# Point mutations in a minibinder against a bacterial GNAT family N-acetyltransferase

Target, a bacterial GNAT family N-acetyltransferase: MIVRPATASDAGPIARVQVISWQEAYRGILPLEYLAGLSVYERQEIWAKSILQEMPKLLVAEIDGQVVGFLAMGPCRDDRAASSQHEIWAFYVEPARWSQGVGYRLWLASRDILVECGAGRISLWVIAGNERAIRFYRSAGFVPEAGSKKPFELGGVTLEEERYVWELA

Starting minibinder: MSPAAQAALDAYYTPLLAKYREELRRLKAEGSPEAKKRYAEVRAEYYAAVRKYFKEPNKEVYGHH

Structure prediction before any mutation:
């Protein structure tokens, strides 16, 4: 398994991983029609742009020449965030590769990059009911931020998200 | 947001973010104590521009493991 920065040719594979991960992870949380209608092409365009702009920064996990996971990181997007505050913007592993250490390898690589850039705090948002993601983040040392639960609209339904935080000791 | 409004934002921010990235790269390569201090200042400006450009998180793209 190789963890490396994304290149322009990774945009399609990244978009595929994102779509199939959403379809599995959010089954029972988001409407089936919404998940079935997700467009790899639309996401490929977004990720191609991100790769070209180098923001967010993207890492891919590769096994046997295939992208099986990715992680996007950048500054914390809160309006008045300090420059030491960073955020995981997106983080997915294809379902066939779950529980094989792919996510942990991606997290460790991203953590090391962010800490070297001066990160004191790394945050992310988790959708309520995504218990696999919550278990993973807790095992990686993330803690839920008190009072952070808030609603948002997606796929025609109202969901709840909660922020999880990792802090440099 | 309309496609025209998005194109206008892209046209404004694309060269601005590229300029910041080039300056950060140059300061990191220099590596002097003065360059390290300036790096931190320029990065704060870069992050502020990023927050403005990505003001609304795209919930259909950004999400959770």
């Amino acid at each position: 398994m190789i963890v490396r920065p994304a290149t322009a040719s990774d945009a399609g594979p990244i978009a595929r991983v994102q779509v199939i991960s959403w379809q599995e992870a959010y089954r029972g949380i988001l409407p089936l029609e919404y998940l079935a209608g997700l467009s790899v092409y639309e996401r490929q365009e977004i990720w191609a742009k991100s790769i070209l702009q180098e923001m967010p920064k993207l890492l891919v996990a590769e096994i046997d020449g295939q992208v099986v996971g990715f992680l996007a990181m950048g500054p914390c997007r809160d309006d008045r965030a300090a420059s030491s505050q960073h955020e995981i913007w997106a983080f997915y592993v294809e379902p066939a590769r779950w529980s094989q250490g792919v996510g942990y390898r991606l997290w460790l690589a991203s953590r090391d990059i962010l800490v070297e850039c001066g990160a004191g705090r790394i945050s992310l948002w988790v959708i309520a009911g995504n218990e696999r993601a919550i278990r993973f983040y807790r095992s990686a040392g993330f803690v839920p931020e008190a009072g952070s639960k808030k609603p948002f609209e997606l796929g025609g339904v109202t969901l709840e998200e909660e922020r999880y935080v990792w802090e440099l000791a | 947001m309309s496609p025209a409004a998005q194109a206008a934002l892209d046209a404004y921010y694309t060269p601005l973010l590229a300029k910041y990235r080039e300056e950060l790269r140059r300061l990191k390569a220099e590596g002097s104590p003065e360059a390290k201090k300036r790096y931190a200042e320029v990065r704060a400006e870069y992050y502020a521009a990023v927050r403005k450009y990505f003001k609304e998180p795209n919930k259909e793209v950004y999400g959770h493991h």

All structures and binding outcomes here are predictions from modeled interfaces, not measurements.

(1) R43W renders the binder far less sticky toward the target in the prediction. Arg43, in the binder's second helix, hydrogen-bonds to the backbone of target Ser83 and Cys117. With tryptophan there, no reliable bound arrangement emerges. A bulky, rigid ring may be unable to replace a flexible polar chain at this site, and the starting design is kept.

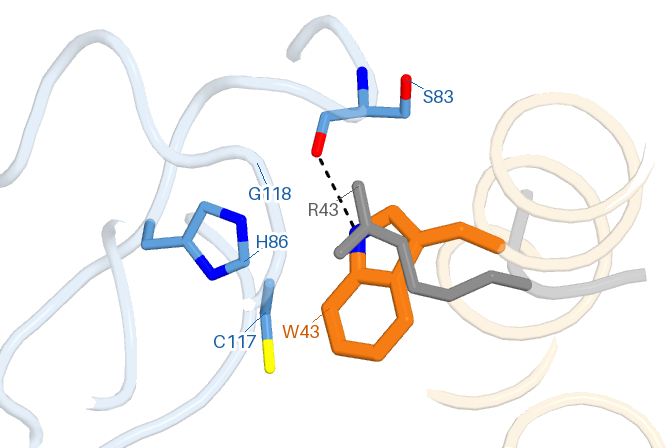
R43W near target Ser83, His86 and Cys117, with the old side chain in gray, the new one in orange and target residues in blue. These views use one predicted model apiece and draw its polar contacts as dashes; the text counts only contacts that most of the models share.

(2) The next mutation is H64F, and the resulting binder is predicted to bind more tightly than the starting design. His64, in the binder's C-terminal loop, lies against target Trp125, Val126 and Ile127 and hydrogen-bonds to the Trp125 backbone. Phenylalanine gives up that bond and a main-chain bond to target Tyr26, but nestles among Trp22, Tyr26, Trp125, Ile127, Phe152 and Leu154. Binder His65 also gains a backbone bond with target Ile127. Histidine may be a poor match for this largely nonpolar pocket. H64F is carried forward.

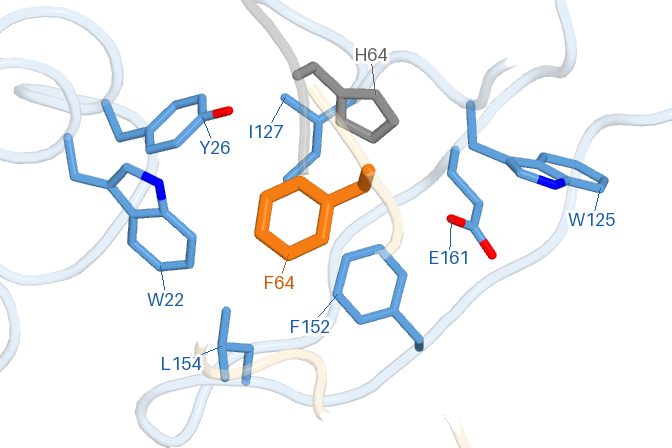
H64F among target Trp22, Tyr26, Trp125, Ile127, Phe152 and Leu154, with the old binder laid onto the new pose.

(3) Against the target, the R51F variant is computed to perform far worse than the best design so far. Arg51, in the binder's second helix, hydrogen-bonds to the backbone of target Cys76 and Ala81. Phenylalanine can only rest against target Arg77, Asp78 and Asp79. The likely cost is the loss of both bonds, with a nonpolar ring left beside a charged loop.

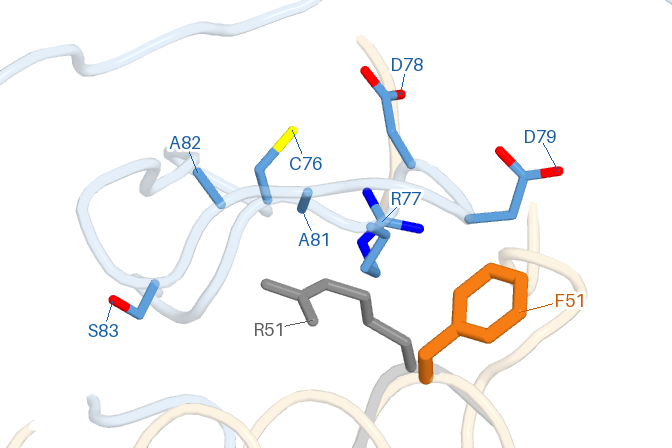
R51F beside target Cys76, Arg77, Asp78, Asp79 and Ala81.

(4) What Y47N does is leave predicted binding about as it was. Tyr47, in the binder's second helix, contacts target Pro75, Ser83 and His86 and hydrogen-bonds to His86. Asparagine keeps the Pro75 contact and bonds to the Ser83 backbone instead. This exchange, with new polar contacts from the first helix, may offset the missing ring. Tyr47 stays.

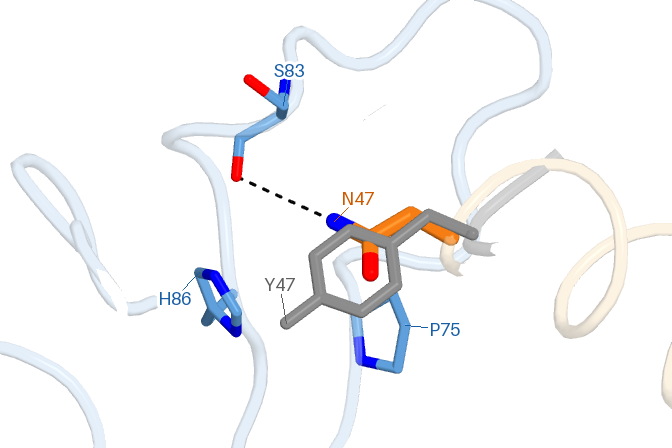
Y47N with target Pro75, Ser83 and His86.

(5) Once F64T is in the sequence, modeled affinity is essentially unchanged. Threonine touches only target Ile127 and Phe152 of the pocket that phenylalanine fills, but it keeps the main-chain bond to Tyr92 and adds a hydrogen bond to Glu161. The new bond may compensate for lost packing, so an aromatic ring is not the only solution here. Phe64 is retained.

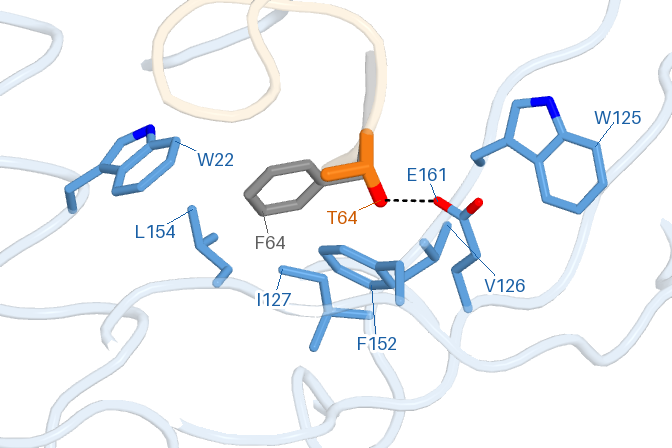
F64T with target Trp22, Trp125, Ile127, Phe152 and Glu161.

(6) By the prediction, V61Y is neither a gain nor a loss for binding. Val61, in the binder's terminal loop, sits against target Ile46 and Trp47. Tyrosine trades Trp47 for contacts with target Glu42 and Arg43, including a hydrogen bond to Glu42. The main-chain bond to target Gln18 survives, which may explain the tolerance. Val61 stays.

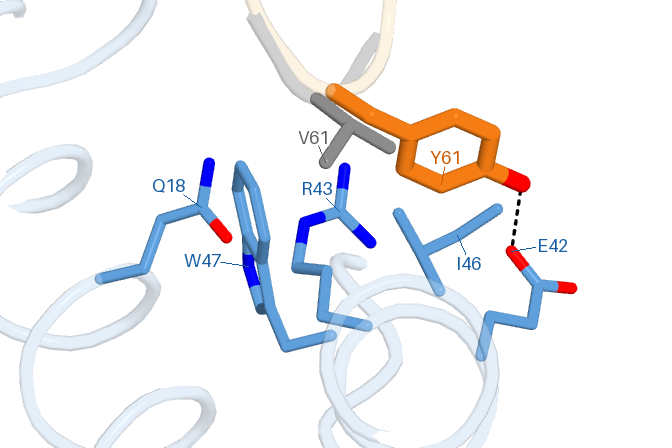
V61Y with target Gln18, Glu42, Arg43, Ile46 and Trp47.

(7) Y53K renders the binder no more or less sticky in the model. Tyr53, in the binder's second helix, hydrogen-bonds to target Lys49, whereas lysine bonds to target Gln53. Binder Phe54 also loses contact with target Met55. One polar contact seems about as useful as the other, and the mutation is not adopted.

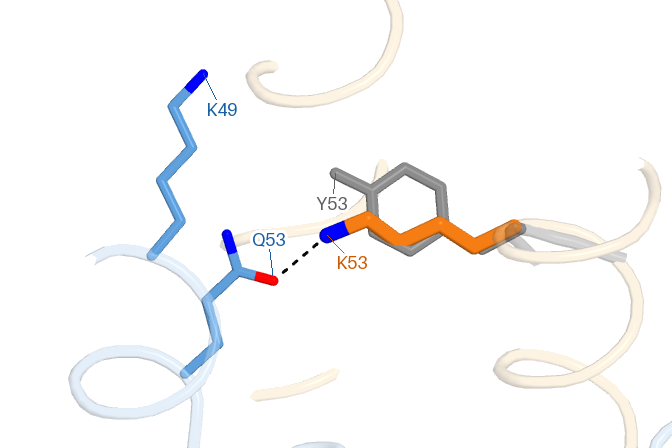
Y53K with target Lys49 and Gln53.

(8) The mutation under evaluation is R51H, and the resulting binder is expected to bind more loosely than the best design so far. Histidine hydrogen-bonds to target Asp79 and the Arg77 backbone, but loses arginine's bonds to the Cys76 and Ala81 backbone. Polarity alone appears insufficient, perhaps because the shorter side chain cannot span the same sites.

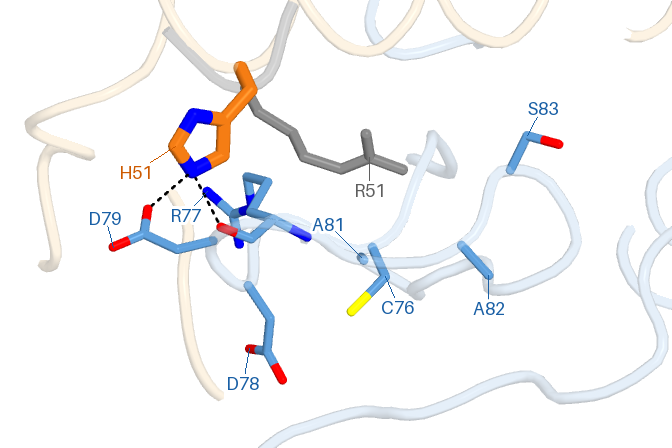
R51H beside target Cys76, Arg77, Asp79 and Ala81.

(9) Against the target, the E60D variant is predicted to perform on par with the best design so far. Glu60, in the binder's terminal loop, bonds through its main chain to target Arg43. Aspartate preserves that bond and the negative charge, and adds a hydrogen bond to target Tyr34, while binder Arg25 pairs with target Glu54. The additions bring no evident benefit, and Glu60 remains.

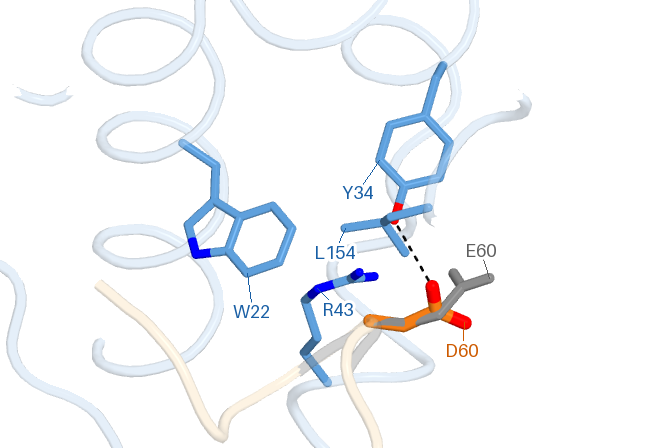
E60D with target Trp22, Tyr34 and Arg43.

(10) What F54R does is leave computed binding roughly where it was. Phe54, in the binder's second helix, lies against target Met55 and Trp89. Arginine still contacts Trp89 and adds hydrogen bonds to target Gln53 and the Met55 backbone. Its long chain plausibly supplies some of the packing while its polar tip makes up the rest. Phe54 is kept.

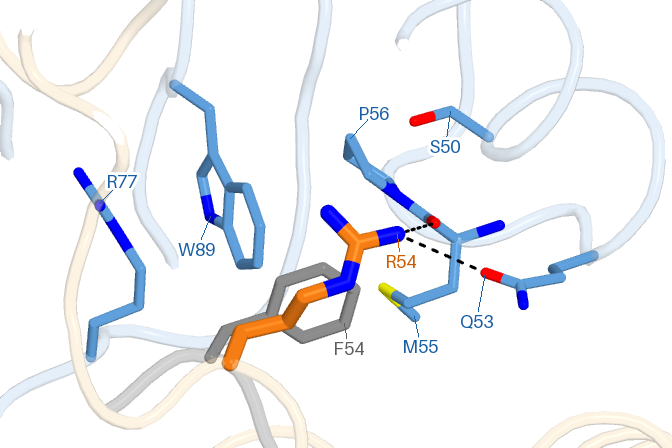
F54R with target Gln53, Met55 and Trp89.

(11) Once R43Q is in the sequence, predicted affinity is higher. Glutamine keeps the hydrogen bond that binder Arg43 makes to the target Cys117 backbone, using a smaller, neutral side chain. In the binder's first helix, Asp10 settles against target Lys49, Thr14 bonds to target Gln53, and Arg21 forms a salt bridge with target Glu54. The binder may be seating better, although the same contacts appear in variant 8 and cannot alone explain the gain. R43Q joins H64F in the best design so far.

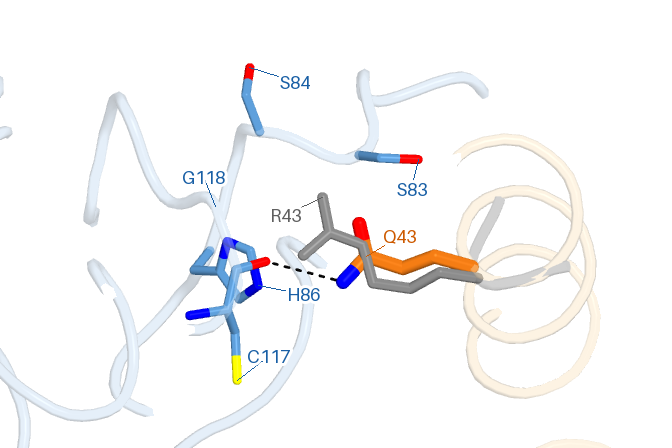
R43Q with target Ser83, His86 and Cys117.

(12) As modeled, E22K is of little consequence for binding. Position 22, in the binder's first helix, has no persistent target contact as either glutamate or lysine. The charge reversal is probably too remote to matter and is not retained.

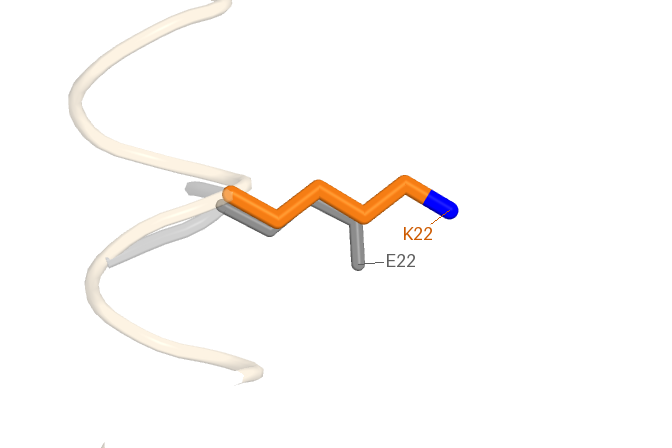
E22K, with no target residue close enough to be drawn.

(13) Q43N renders the binder less sticky in the prediction. Asparagine has the same amide as glutamine but is one methylene shorter, and the bond to the target Cys117 backbone disappears. The three first-helix contacts gained in variant 11 go with it. Position 43 therefore seems to need enough reach as well as a hydrogen-bond donor, and Gln43 stays.

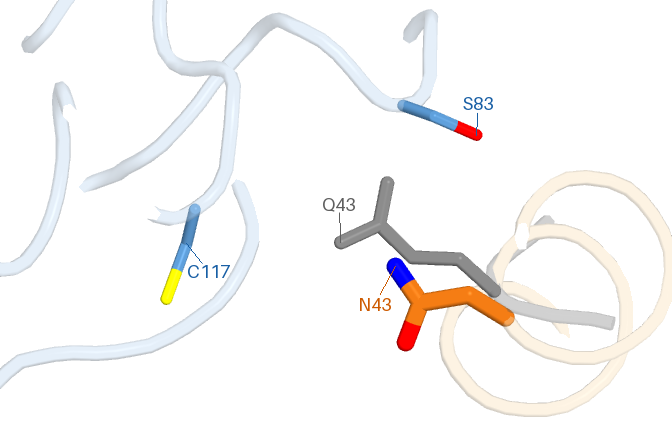
Q43N with target Ser83 and Cys117.

(14) The next mutation is E60S, and the resulting binder is predicted to bind more loosely than the best design so far. Serine hydrogen-bonds to target Glu161, the main-chain bond to target Arg43 is lost, and the pose shifts. Binder Thr14 and Arg51 lose their bonds to target Gln53 and Cys76, respectively. Since aspartate is tolerated, an acidic residue here may help hold the loop in position.

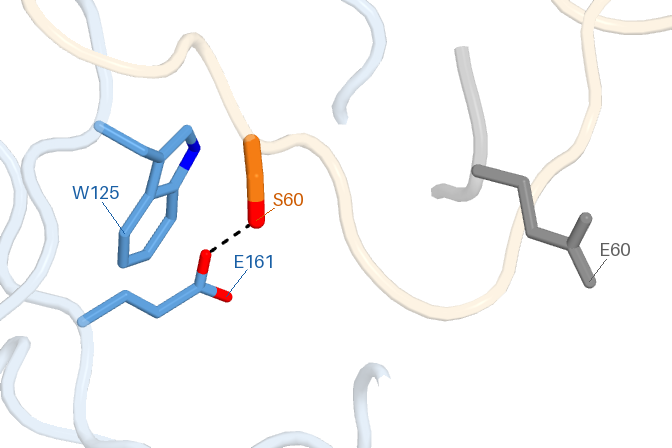
E60S with target Trp125 and Glu161, with the old binder laid onto the new pose.

(15) Against the target, the R21N variant is computed to perform better than the best design so far. Arg21, in the binder's first helix, bonds to the target Gln53 backbone and forms a salt bridge with target Glu54. Asparagine only grazes these residues, and binder Arg25 takes over the salt bridge. That handover may cover the loss, but the contacts do not explain a net gain. R21N is carried forward with R43Q/H64F.

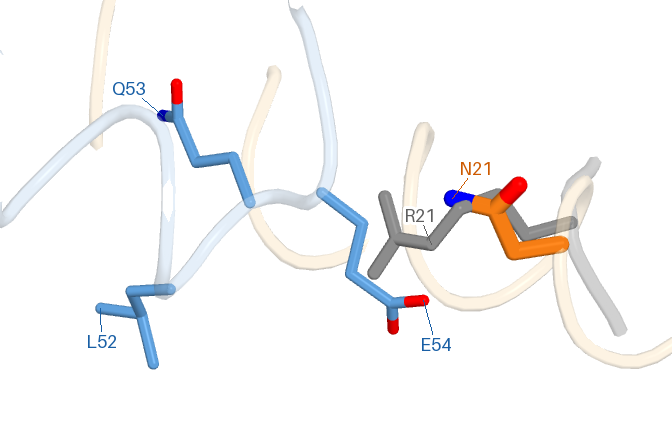
R21N with target Leu52, Gln53 and Glu54.

(16) What R51Q does is reduce predicted binding. Glutamine retains the hydrogen bond to the target Cys76 backbone but neither bonds to nor touches Ala81. This suggests that holding one side of the target loop is not enough, although the lost positive charge could also matter.

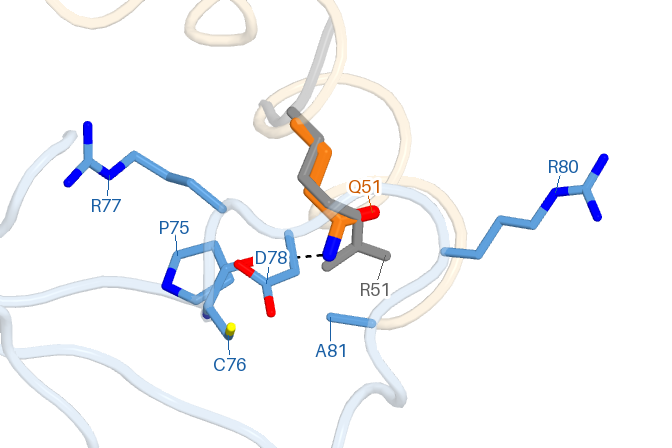
R51Q beside target Cys76, Arg77 and Ala81.

(17) Once N21T is in the sequence, expected affinity is lower. Threonine makes only glancing contact with target Gln53 and none with Glu54. Binder Thr14 and Tyr53 lose their bonds to target Gln53, and Asp10 loses its packing against target Lys49. The branched side chain may disturb how the first helix sits, so a small residue is not sufficient in itself. Asn21 stays.

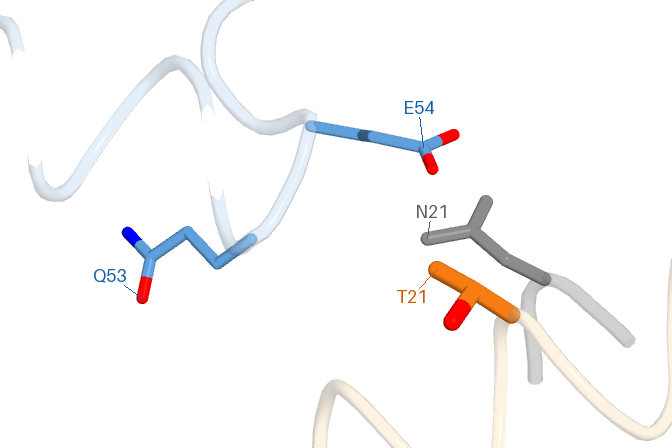
N21T with target Gln53 and Glu54.

(18) On the computed evidence, P57K is neutral for binding. Pro57, in the binder's terminal loop, just brushes target Arg77. Lysine lies more fully against it, and binder His65 gains a main-chain bond to target Tyr26. Placing like charges together may cancel any benefit, and Pro57 is retained.

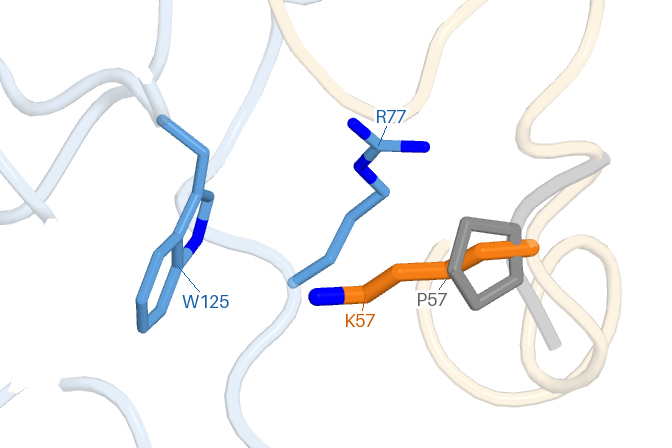
P57K with target Arg77 and Trp125.

(19) R51M renders the binder less sticky in the model. Methionine is long and flexible and contacts target Arg77, but it cannot donate arginine's hydrogen bonds to the Cys76 and Ala81 backbone. Binder Val50 and Phe64 also lose contact with target Trp89 and Trp125, respectively. Length without a polar tip appears inadequate, and Arg51 stays.

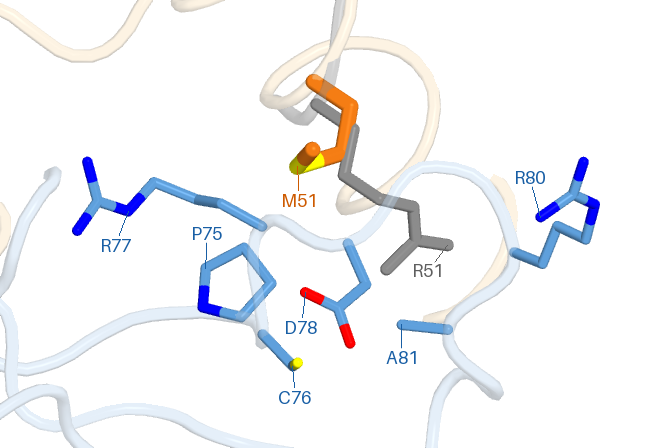
R51M beside target Cys76, Arg77 and Ala81.

The best design overall is R21N/R43Q/H64F, which is predicted to bind far better than the starting design, through a confidently modeled interface.

Final sequence: MSPAAQAALDAYYTPLLAKYNEELRRLKAEGSPEAKKRYAEVQAEYYAAVRKYFKEPNKEVYGFH

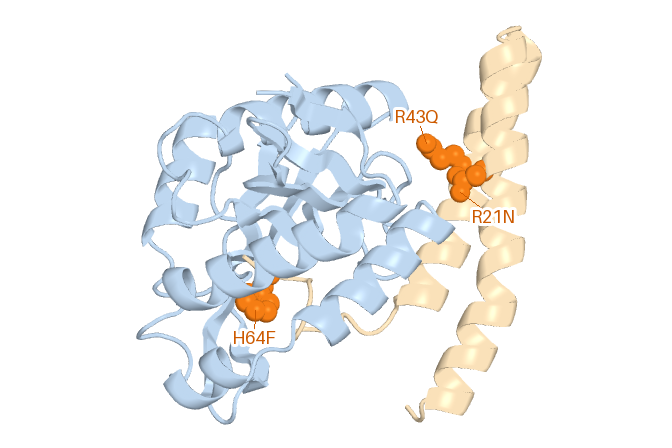
The final complex, with the target in pale blue, the binder in pale orange and the side chains changed from the start as orange spheres.

The predictions favor a binder whose terminal loop engages the target through both main chain and side chains. Position 64 is well served by phenylalanine in the pocket around target Trp22, Trp125, Ile127 and Phe152, with threonine a comparable alternative to it. Position 60 favors glutamate or aspartate over serine. Binder Tyr62, Gly63 and His65 also contact the target, the last extensively, but their contributions are untested.

In the second helix, the predictions favor arginine at position 51, where it bridges the backbone of target Cys76 and Ala81. All four replacements weaken modeled binding. Position 43 favors glutamine, a neutral donor long enough to reach the target Cys117 backbone. Binder Tyr46, Tyr47, Val50 and Phe54 cover the surface around target Met55, Pro75 and Trp89, although positions 47 and 54 accept polar replacements that form hydrogen bonds.

In the first helix, binder Asp10, Thr14, Arg25 and Lys28 supply polar partners for target Lys49, Gln53, Glu54 and Glu116, respectively. Asparagine is favored over arginine or threonine at position 21, for reasons that remain uncertain. The changes tried at binder positions 22, 53, 57 and 61 make little predicted difference. The clearest things to avoid are bulky aromatics at positions 43 and 51, followed by side chains that cannot make the backbone hydrogen bonds there.